The target is a DUF306 domain-containing protein from Algibacter, possibly just one domain of it. The site is mostly an extended loop, bordered by strand residues and the edge of a helix, and the binder is an antibody Fv.

Target sequence: MKILSTLLFAMLVITSCGNKPNAEKLSGEFHIISLDQNSELPKNLTITFDAETKKISGFSGCNNFFGSFTVTDGVLQFGQMGSTRKMCAGDANKIETEMLQMLSKVNTFSFENDTLNLKVDDAILLKAKK

Starting Fv: VH: QVQLQESGPGLVAPSQSLSITCTVSGFSLTSYIVNWVRQPPGKGLEWLGMIDAYGITDYNSALKSRLSISKDNSKSQVFLKMNSLHTDDTARYYCAREPDSAMDYWGQGTTLTVSS VL: DIVLTQSPASLSASVGETVTITCRASGNIFDLVAWYQQKQGKSPQLLVYYADNLEDGVPSRFSGSGSGTQYSLKINSLQPEDFGSYYCQHAVTDPFTFGGGTKLEIK

Computed backbone of the complex, before any changes:
């Protein structure tokens, strides 16, 4: 039997040809308003996008974090991140771990009015607004 | 007074294991990160790893397979263990407290010599 | 791993002079830089953290500066007690790394 063929054919891709979310709106400071449906958050969780340098920075509950991002055809990825290493009381370190873990999974985004949704595929991981 | 003091075996043969104890006073191990750093004779400083307030550890990737850091909060002690010693592990070993991304208090260090 | 290149490796200066030691990183370290002084036979002591914050009890003749990948430690009006070795360290990602050190000798 011979089935050789066309292994490549299935790889050929169905490129999506729709409008992509406007990456130019990934600029400035956003305040996190929910983490995976949880809106009972410590105050002042932030992520700031520098669209010129493609860098991010923010506050995750106890520490500041820093990194980079790329956007290509609506695919958003964060690079490897660094952070300060304070130990804080209460749930601050737990929320920080959850937020940074969710950011590492992000692969796309959308805007609903002024609300930024950071997503893995169709699932919203974080919501933020200015 | 914040103090850290290292104690260890001094001299160990190659292929054996090292155990060094850092005894702290003046602060709680449940509130601070403790780092381990070594310095070979006449050379610079090398970060080995750390243990945080919750007992989470991280290690220098080049040495990770041979290192283990643990602590006993009630005894105010942090432990460094290193397996499969080489003569290149000869160094002065320090523990140091980290409140926020820098090491503000250091122990006096203890010298380990790895020799036949 | 982020590599810190510290320069100069050694330096001789007279009491009263001003010296500058530099630390160059192979990638952005976001001002997460500490500077340490180590006198002969002693443990390192923290001088500066977050690139430009002076640790309590450190004389004001010490100062740090820089951003991105380039950082400096400046010592104004050198005193006899300032000679020894100086190290920079980054704290942005594991492994934390140190610069190779600068040995400061008084003429």
């Amino acid at each position: 039997m011979k089935i050789l063929s066309t292994l490549l054919f299935a790889m050929l891709v169905i490129t999506s040809c729709g409008n992509k979310p406007n990456a130019e709106k990934l600029s400035g400071e956003f305040h996190i308003i929910s983490l995976d449906q949880n809106s009972e958050l410590p105050k002042n969780l932030t992520i700031t996008f520098d669209a010129e340098t493609k860098k991010i920075s923010g506050f995750s509950g106890c520490n500041n974090f820093f990194g980079s991002f790329t956007v290509t055809d609506g695919v958003l990825q964060f690079g490897q991140m660094g952070s300060t290493r304070k130990m804080c009381a209460g749930d601050a370190n737990k929320i920080e771990t959850e937020m940074l873990q969710m950011l590492s999974k992000v692969n796309t985004f959308s805007f609903e009015n002024d609300t930024l949704n950071l997503k893995v595929d169709d699932a919203i991981l974080l919501k933020a607004k200015k | 007074q914040v103090q850290l003091q290292e104690s260890g075996p001094g001299l160990v043969a190659p292929s054996q294991s090292l155990s060094i104890t850092c005894t702290v006073s003046g602060f709680s191990l449940t509130s601070y990160i403790v780092n381990w750093v070594r310095q070979p004779p006449g050379k610079g400083l090398e970060w080995l790893g750390m243990i945080d307030a919750y007992g989470i550890t991280d290690y220098n990737s080049a040495l990770k397979s041979r290192l283990s850091i643990s602590k006993d909060n009630s005894k105010s002690q942090v432990f460094l263990k290193m397996n499969s010693l080489h003569t290149d592990d000869t160094a002065r070993y320090y523990c140091a407290r980290e409140p926020d991304s820098a090491m503000d208090y250091w122990g006096q260090g203890t010298t380990l010599t790895v020799s036949s | 791993d982020i590599v810190l290149t510290q320069s100069p490796a050694s330096l001789s200066a007279s009491v009263g002079e001003t010296v500058t030691i530099t630390c160059r990183a192979s990638g952005n370290i976001f001002d997460l830089v500490a500077w340490y002084q180590q006198k002969q036979g002693k443990s390192p002591q923290l001088l500066v953290y977050y690139a430009d914050n002076l640790e309590d009890g450190v004389p004001s003749r010490f100062s740090g500066s820089g951003s991105g990948t380039q950082y400096s430690l400046k010592i104004n009006s050198l005193q006899p007690e300032d000679f020894g070795s100086y190290y920079c360290q980054h704290a942005v990602t594991d492994p934390f790394t140190f610069g190779g050190g600068t040995k400061l000798e008084i003429k």

Numbering runs sequentially along each chain, not by an antibody scheme. Structures and outcomes alike are predictions, with no experimental measurements behind them.

Trial 1 is heavy-chain D100Y in CDR-H3, where the aspartate lies against target Lys86. It is predicted to be strongly deleterious. The variant has no reliable pose, so either the added bulk or the lost charge could be responsible.

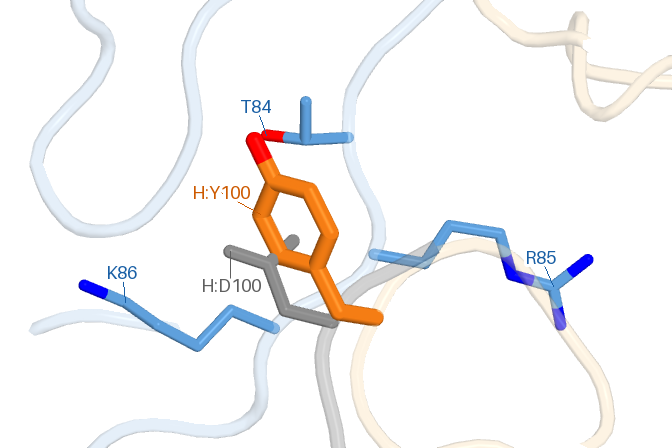
Heavy-chain D100Y, with the old side chain gray, the new one orange, and target Thr84, Arg85 and Lys86 blue. These views use one predicted model apiece and draw its polar contacts as dashes; only those that persist from model to model count as bonds in the text.

Trial 2, light-chain F30L, replaces a CDR-L1 ring that rests on target Phe66. The design ranks far lower than the parent, which is still the starting Fv. No convincing complex emerges, which suggests that leucine cannot stand in for the aromatic contact.

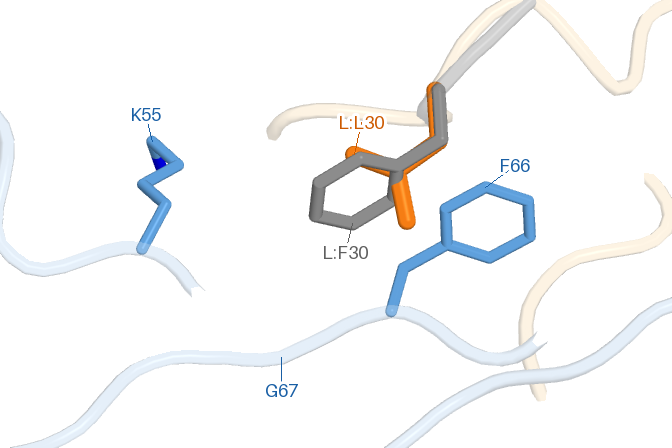
Light-chain F30L laid onto the parent's pose, with target Lys55, Phe66 and Gly67.

In trial 3, heavy-chain I33T alters a CDR-H1 residue touching target Arg85 and Met87. Predicted affinity is much lower, and the binding mode becomes uncertain. Threonine is probably too small and polar to cover the methionine and the arginine's aliphatic stem.

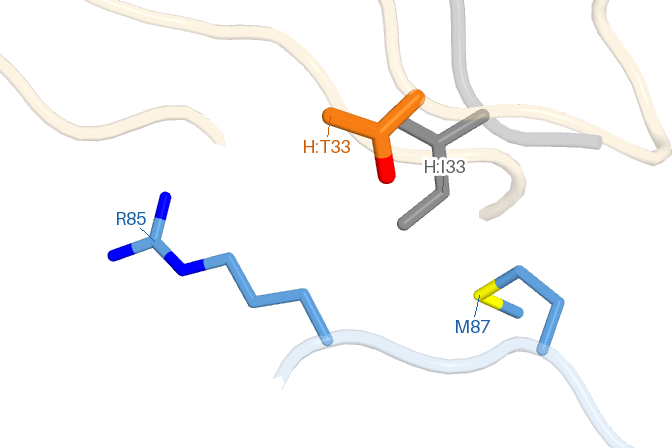
Heavy-chain I33T beside target Arg85 and Met87.

Trial 4 is light-chain Y50S, at a CDR-L2 tyrosine that leans on target Thr84. It is inferior by the score. The Fv cannot be placed confidently, but serine presumably falls short of the surface the ring covers.

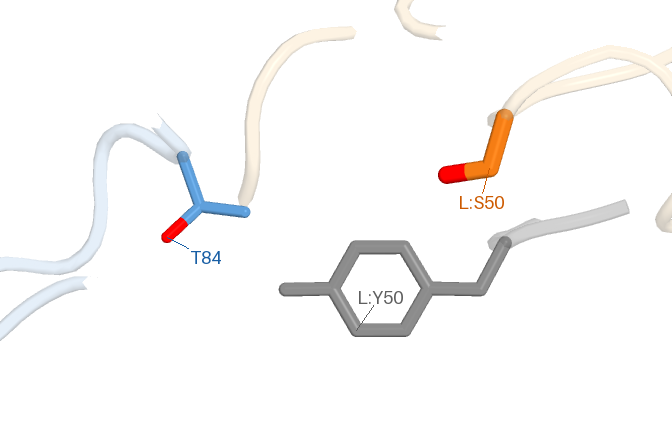
Light-chain Y50S with target Thr84.

Trial 5, heavy-chain P99T, changes a CDR-H3 proline that only grazes target Arg85, Lys86 and Met87. The modelled interface deteriorates sharply, leaving no trustworthy pose. Such faint contacts do not explain the loss; the proline may instead hold its loop in shape.

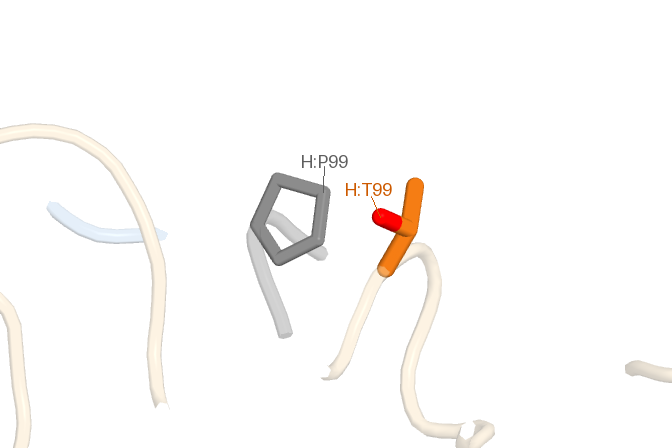
Heavy-chain P99T, with no target residue close enough to draw.

Trial 6 is heavy-chain Y54E in CDR-H2. The tyrosine contacts target Met87 and Asn93 and hydrogen-bonds to the backbone of target Cys88. The variant ranks far lower and has no well-defined docking. A carboxylate may be poorly tolerated against this partly nonpolar patch.

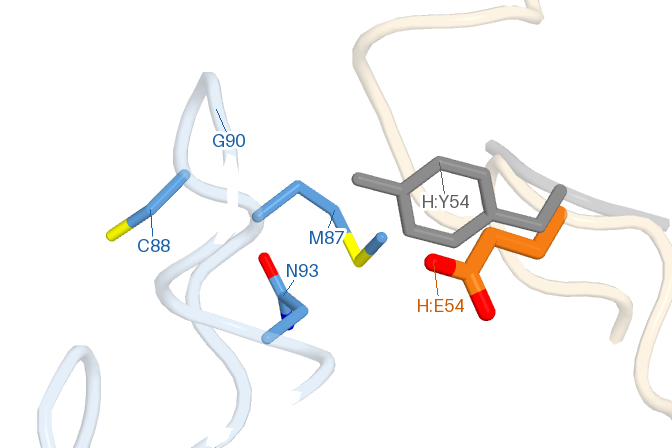
Heavy-chain Y54E laid onto the parent's pose, near target Met87, Cys88 and Asn93.

In trial 7, light-chain F96L replaces a CDR-L3 ring lying against target Arg85. The modelled interface improves, and this becomes the parent. Leucine still touches the arginine, heavy-chain Glu98 adds packing to its salt bridge with it, and heavy-chain Asp100 gains a hydrogen bond to its backbone, while heavy-chain Asn35 loses its bond to that residue. The smaller side chain seems to let the arginine settle differently between the chains.

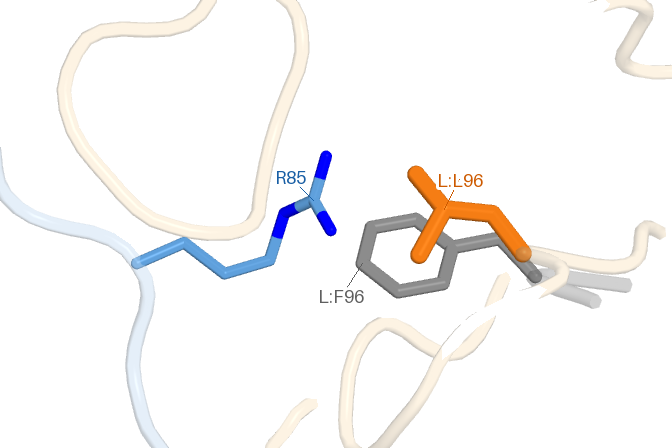
Light-chain F96L next to target Arg85.

Trial 8, light-chain N28S, changes a CDR-L1 residue at the fringe of target Lys55. It is predicted to be neutral and is not kept. Serine does hydrogen-bond to the lysine, but a peripheral bond probably gains little over contact with water.

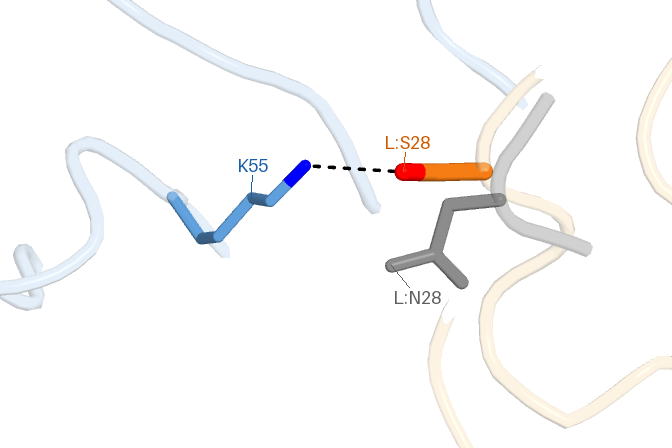
Light-chain N28S with target Lys55.

Trial 9 is heavy-chain D100N, where the aspartate now bonds to the backbone of target Arg85 as well as touching target Lys86. Predicted affinity is far lower, with no dependable pose. Since both tyrosine and the similarly sized asparagine fare badly, the negative charge probably matters, perhaps because this stretch of the target is basic.

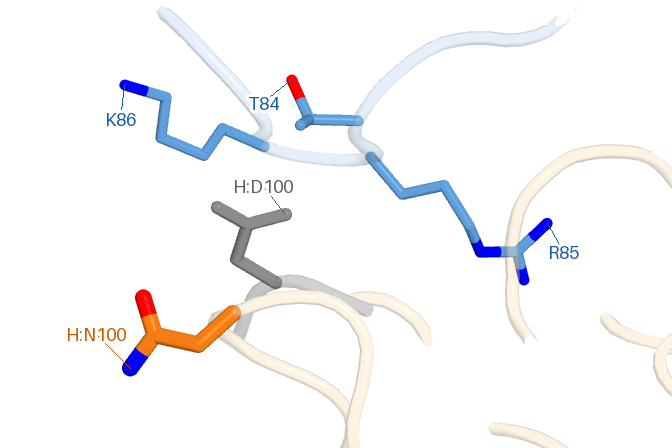
Heavy-chain D100N laid onto the parent's pose, with target Thr84, Arg85 and Lys86.

Trial 10, heavy-chain S31N, alters a CDR-H1 serine that scarcely reaches target Met87. The ranking is essentially unchanged, and the parent stays. Asparagine makes equally marginal contact, so the position appears to contribute little.

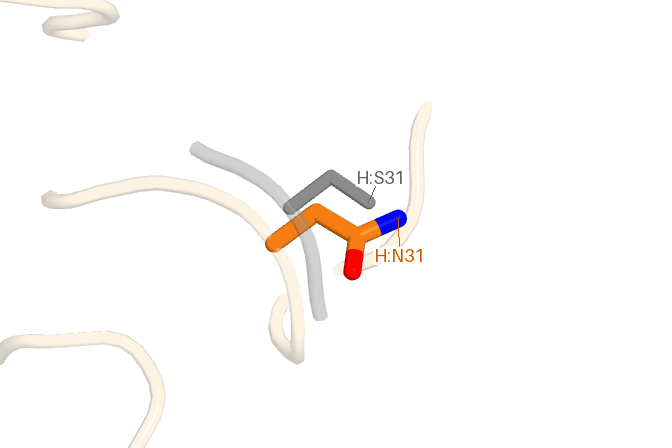
Heavy-chain S31N, with no target residue near enough to show.

Trial 11 is light-chain D94N, at a CDR-L3 aspartate salt-bridged to target Arg85. The mutation is predicted to be beneficial and joins F96L in the parent. Asparagine holds the arginine by a hydrogen bond. With heavy-chain Glu98 already supplying a countercharge, a neutral partner may be cheaper to bury than another carboxylate.

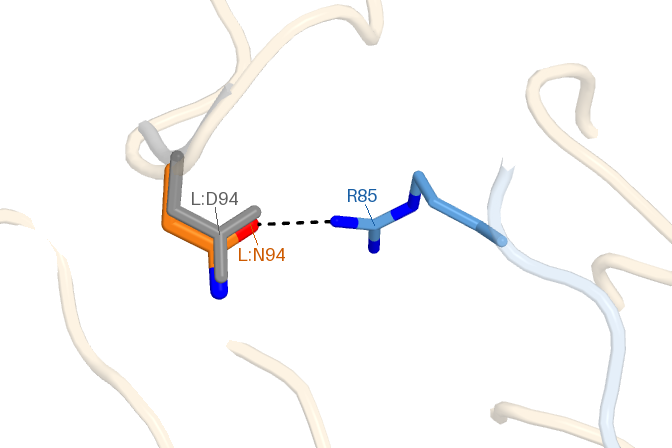
Light-chain D94N beside target Arg85.

In trial 12, light-chain V92F enlarges a CDR-L3 residue that sits on target Gly82 and makes a backbone-to-backbone hydrogen bond with target Ser83. Predicted affinity is much higher, and the mutation is carried forward. Phenylalanine keeps those contacts and also reaches target Phe66 and Met81. Nearby, light-chain Phe30 gains contact with target Lys55, and light-chain Leu32 with target Ser83. The ring likely fills a hydrophobic space between strand and loop that valine cannot span.

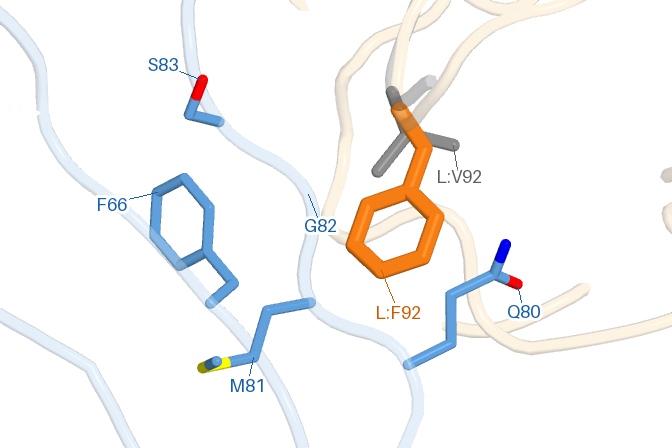
Light-chain V92F among target Phe66, Gln80, Met81, Gly82 and Ser83.

Trial 13, light-chain L32F, enlarges a CDR-L1 residue in contact with target Phe66 and Ser83. It ranks lower than the new parent. The ring adds contact with target Thr84, but the hydrogen bonds from heavy-chain Ser101 and light-chain Phe92 to the target backbone disappear. The extra bulk may wedge the loop away from the Fv.

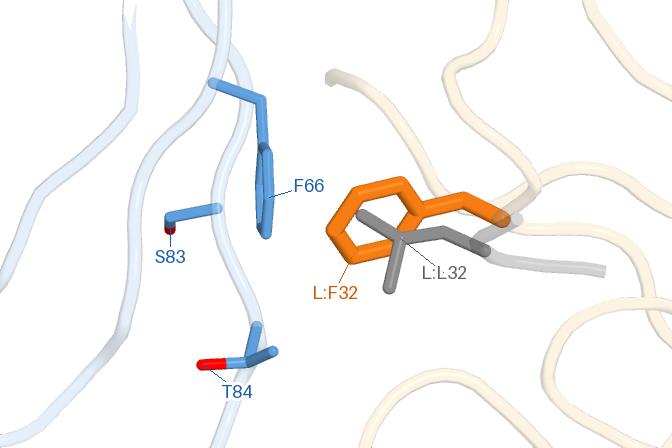
Light-chain L32F with target Phe66, Ser83 and Thr84.

Trial 14 is light-chain A91G, at a CDR-L3 alanine that just brushes target Ser83 and Arg85. It is predicted to be deleterious. Glycine makes the same slight contacts, so they offer no explanation; a more flexible CDR-L3 is one possibility.

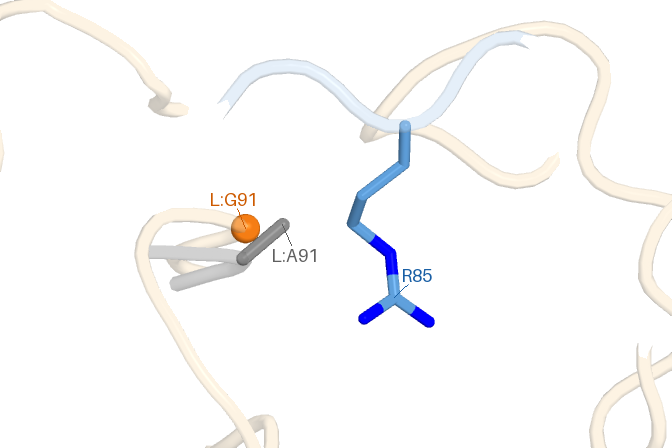
Light-chain A91G near target Arg85.

Trial 15, light-chain L96F, restores the original ring where leucine touches target Arg85. The result is inferior by the score. Phenylalanine still meets the arginine, but light-chain Asn94 loses its hydrogen bond to it, and target Ser83 loses both its backbone bond with light-chain Phe92 and its contact with light-chain Leu32. This fits trial 7, suggesting that the ring crowds the arginine's pocket in either background.

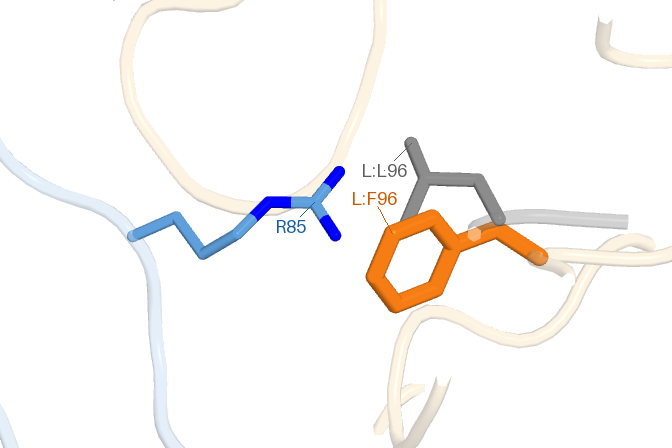
Light-chain L96F beside target Arg85.

In trial 16, light-chain F30Y adds a hydroxyl to the ring lying on target Lys55, Phe66 and Gly67. Predicted affinity is about the same, so the parent is retained. Tyrosine preserves the packing and adds a hydrogen bond to the backbone of target Gly67. Set beside the leucine result, this suggests that the ring is what counts.

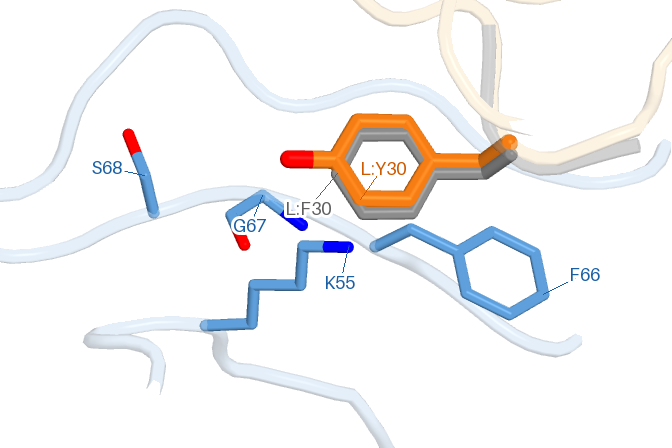
Light-chain F30Y with target Lys55, Phe66, Gly67 and Ser68.

Trial 17 is heavy-chain Y54R. In this parent the tyrosine touches target Met87 and Asn93 and hydrogen-bonds to both that asparagine and the target Cys88 backbone. The mutation is predicted to be neutral and is not adopted. Arginine keeps only the packing against target Asn93, so the tyrosine's hydrogen bonds appear dispensable. Glutamate's earlier penalty may therefore reflect its negative charge or shorter reach, although the parents differ.

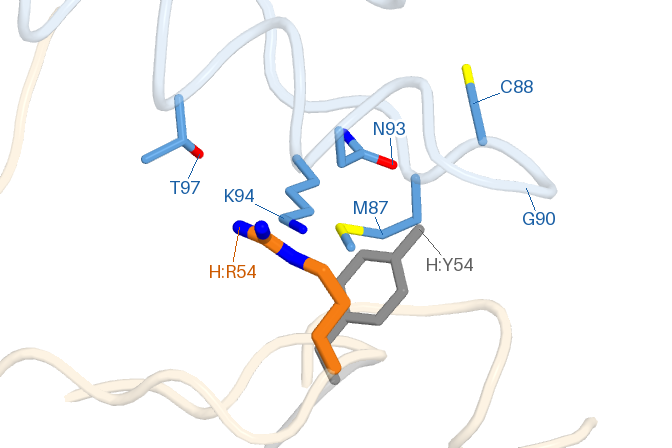
Heavy-chain Y54R near target Met87, Cys88, Asn93 and Lys94.

The best design overall is the one from trial 12, light-chain V92F+D94N+F96L. All its mutations lie in CDR-L3, and it ranks far higher than the starting Fv, with a confidently predicted interface.

Final Fv: VH: QVQLQESGPGLVAPSQSLSITCTVSGFSLTSYIVNWVRQPPGKGLEWLGMIDAYGITDYNSALKSRLSISKDNSKSQVFLKMNSLHTDDTARYYCAREPDSAMDYWGQGTTLTVSS VL: DIVLTQSPASLSASVGETVTITCRASGNIFDLVAWYQQKQGKSPQLLVYYADNLEDGVPSRFSGSGSGTQYSLKINSLQPEDFGSYYCQHAFTNPLTFGGGTKLEIK

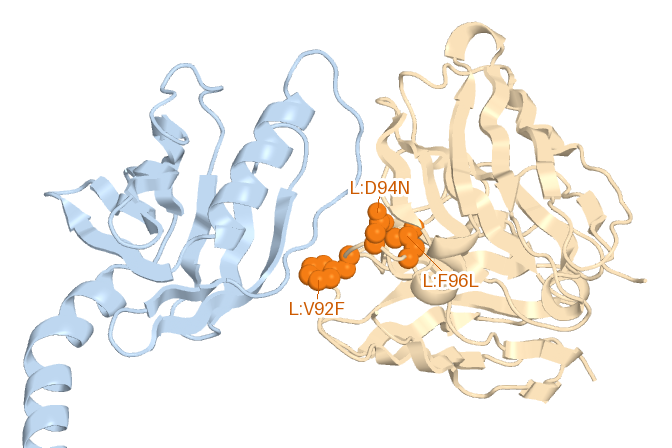
The whole final complex, with the target pale blue, the binder pale orange and the side chains that differ from the start as orange spheres.

The predictions favor a binder built around target Arg85. In the best model, heavy-chain Glu98 supplies the salt bridge, light-chain 94 a neutral amide, and light-chain 96 a leucine in preference to a ring. Heavy-chain Asp100 and Ser101 and the main chain of light-chain 92 hydrogen-bond to the target loop's backbone. On one side, the target's Phe66 and Met81 patch favors aromatics at light-chain 92 and 30, with the more modest leucine at light-chain 32, while light-chain Tyr50 covers target Thr84. On the other, target Met87 favors the hydrophobic heavy-chain Ile33, and heavy-chain 54 accepts tyrosine or arginine.

The predictions argue against removing the charge at heavy-chain 100, placing glutamate at heavy-chain 54, or shrinking heavy-chain Ile33 or the rings at light-chain 30 and 50. They also favor keeping heavy-chain Pro99 and light-chain Ala91, which may shape their loops despite hardly meeting the target. Extra hydrogen bonds at the rim bring no clear predicted gain, and added bulk is favored only where it reaches new hydrophobic surface while leaving the bonds to the target backbone intact.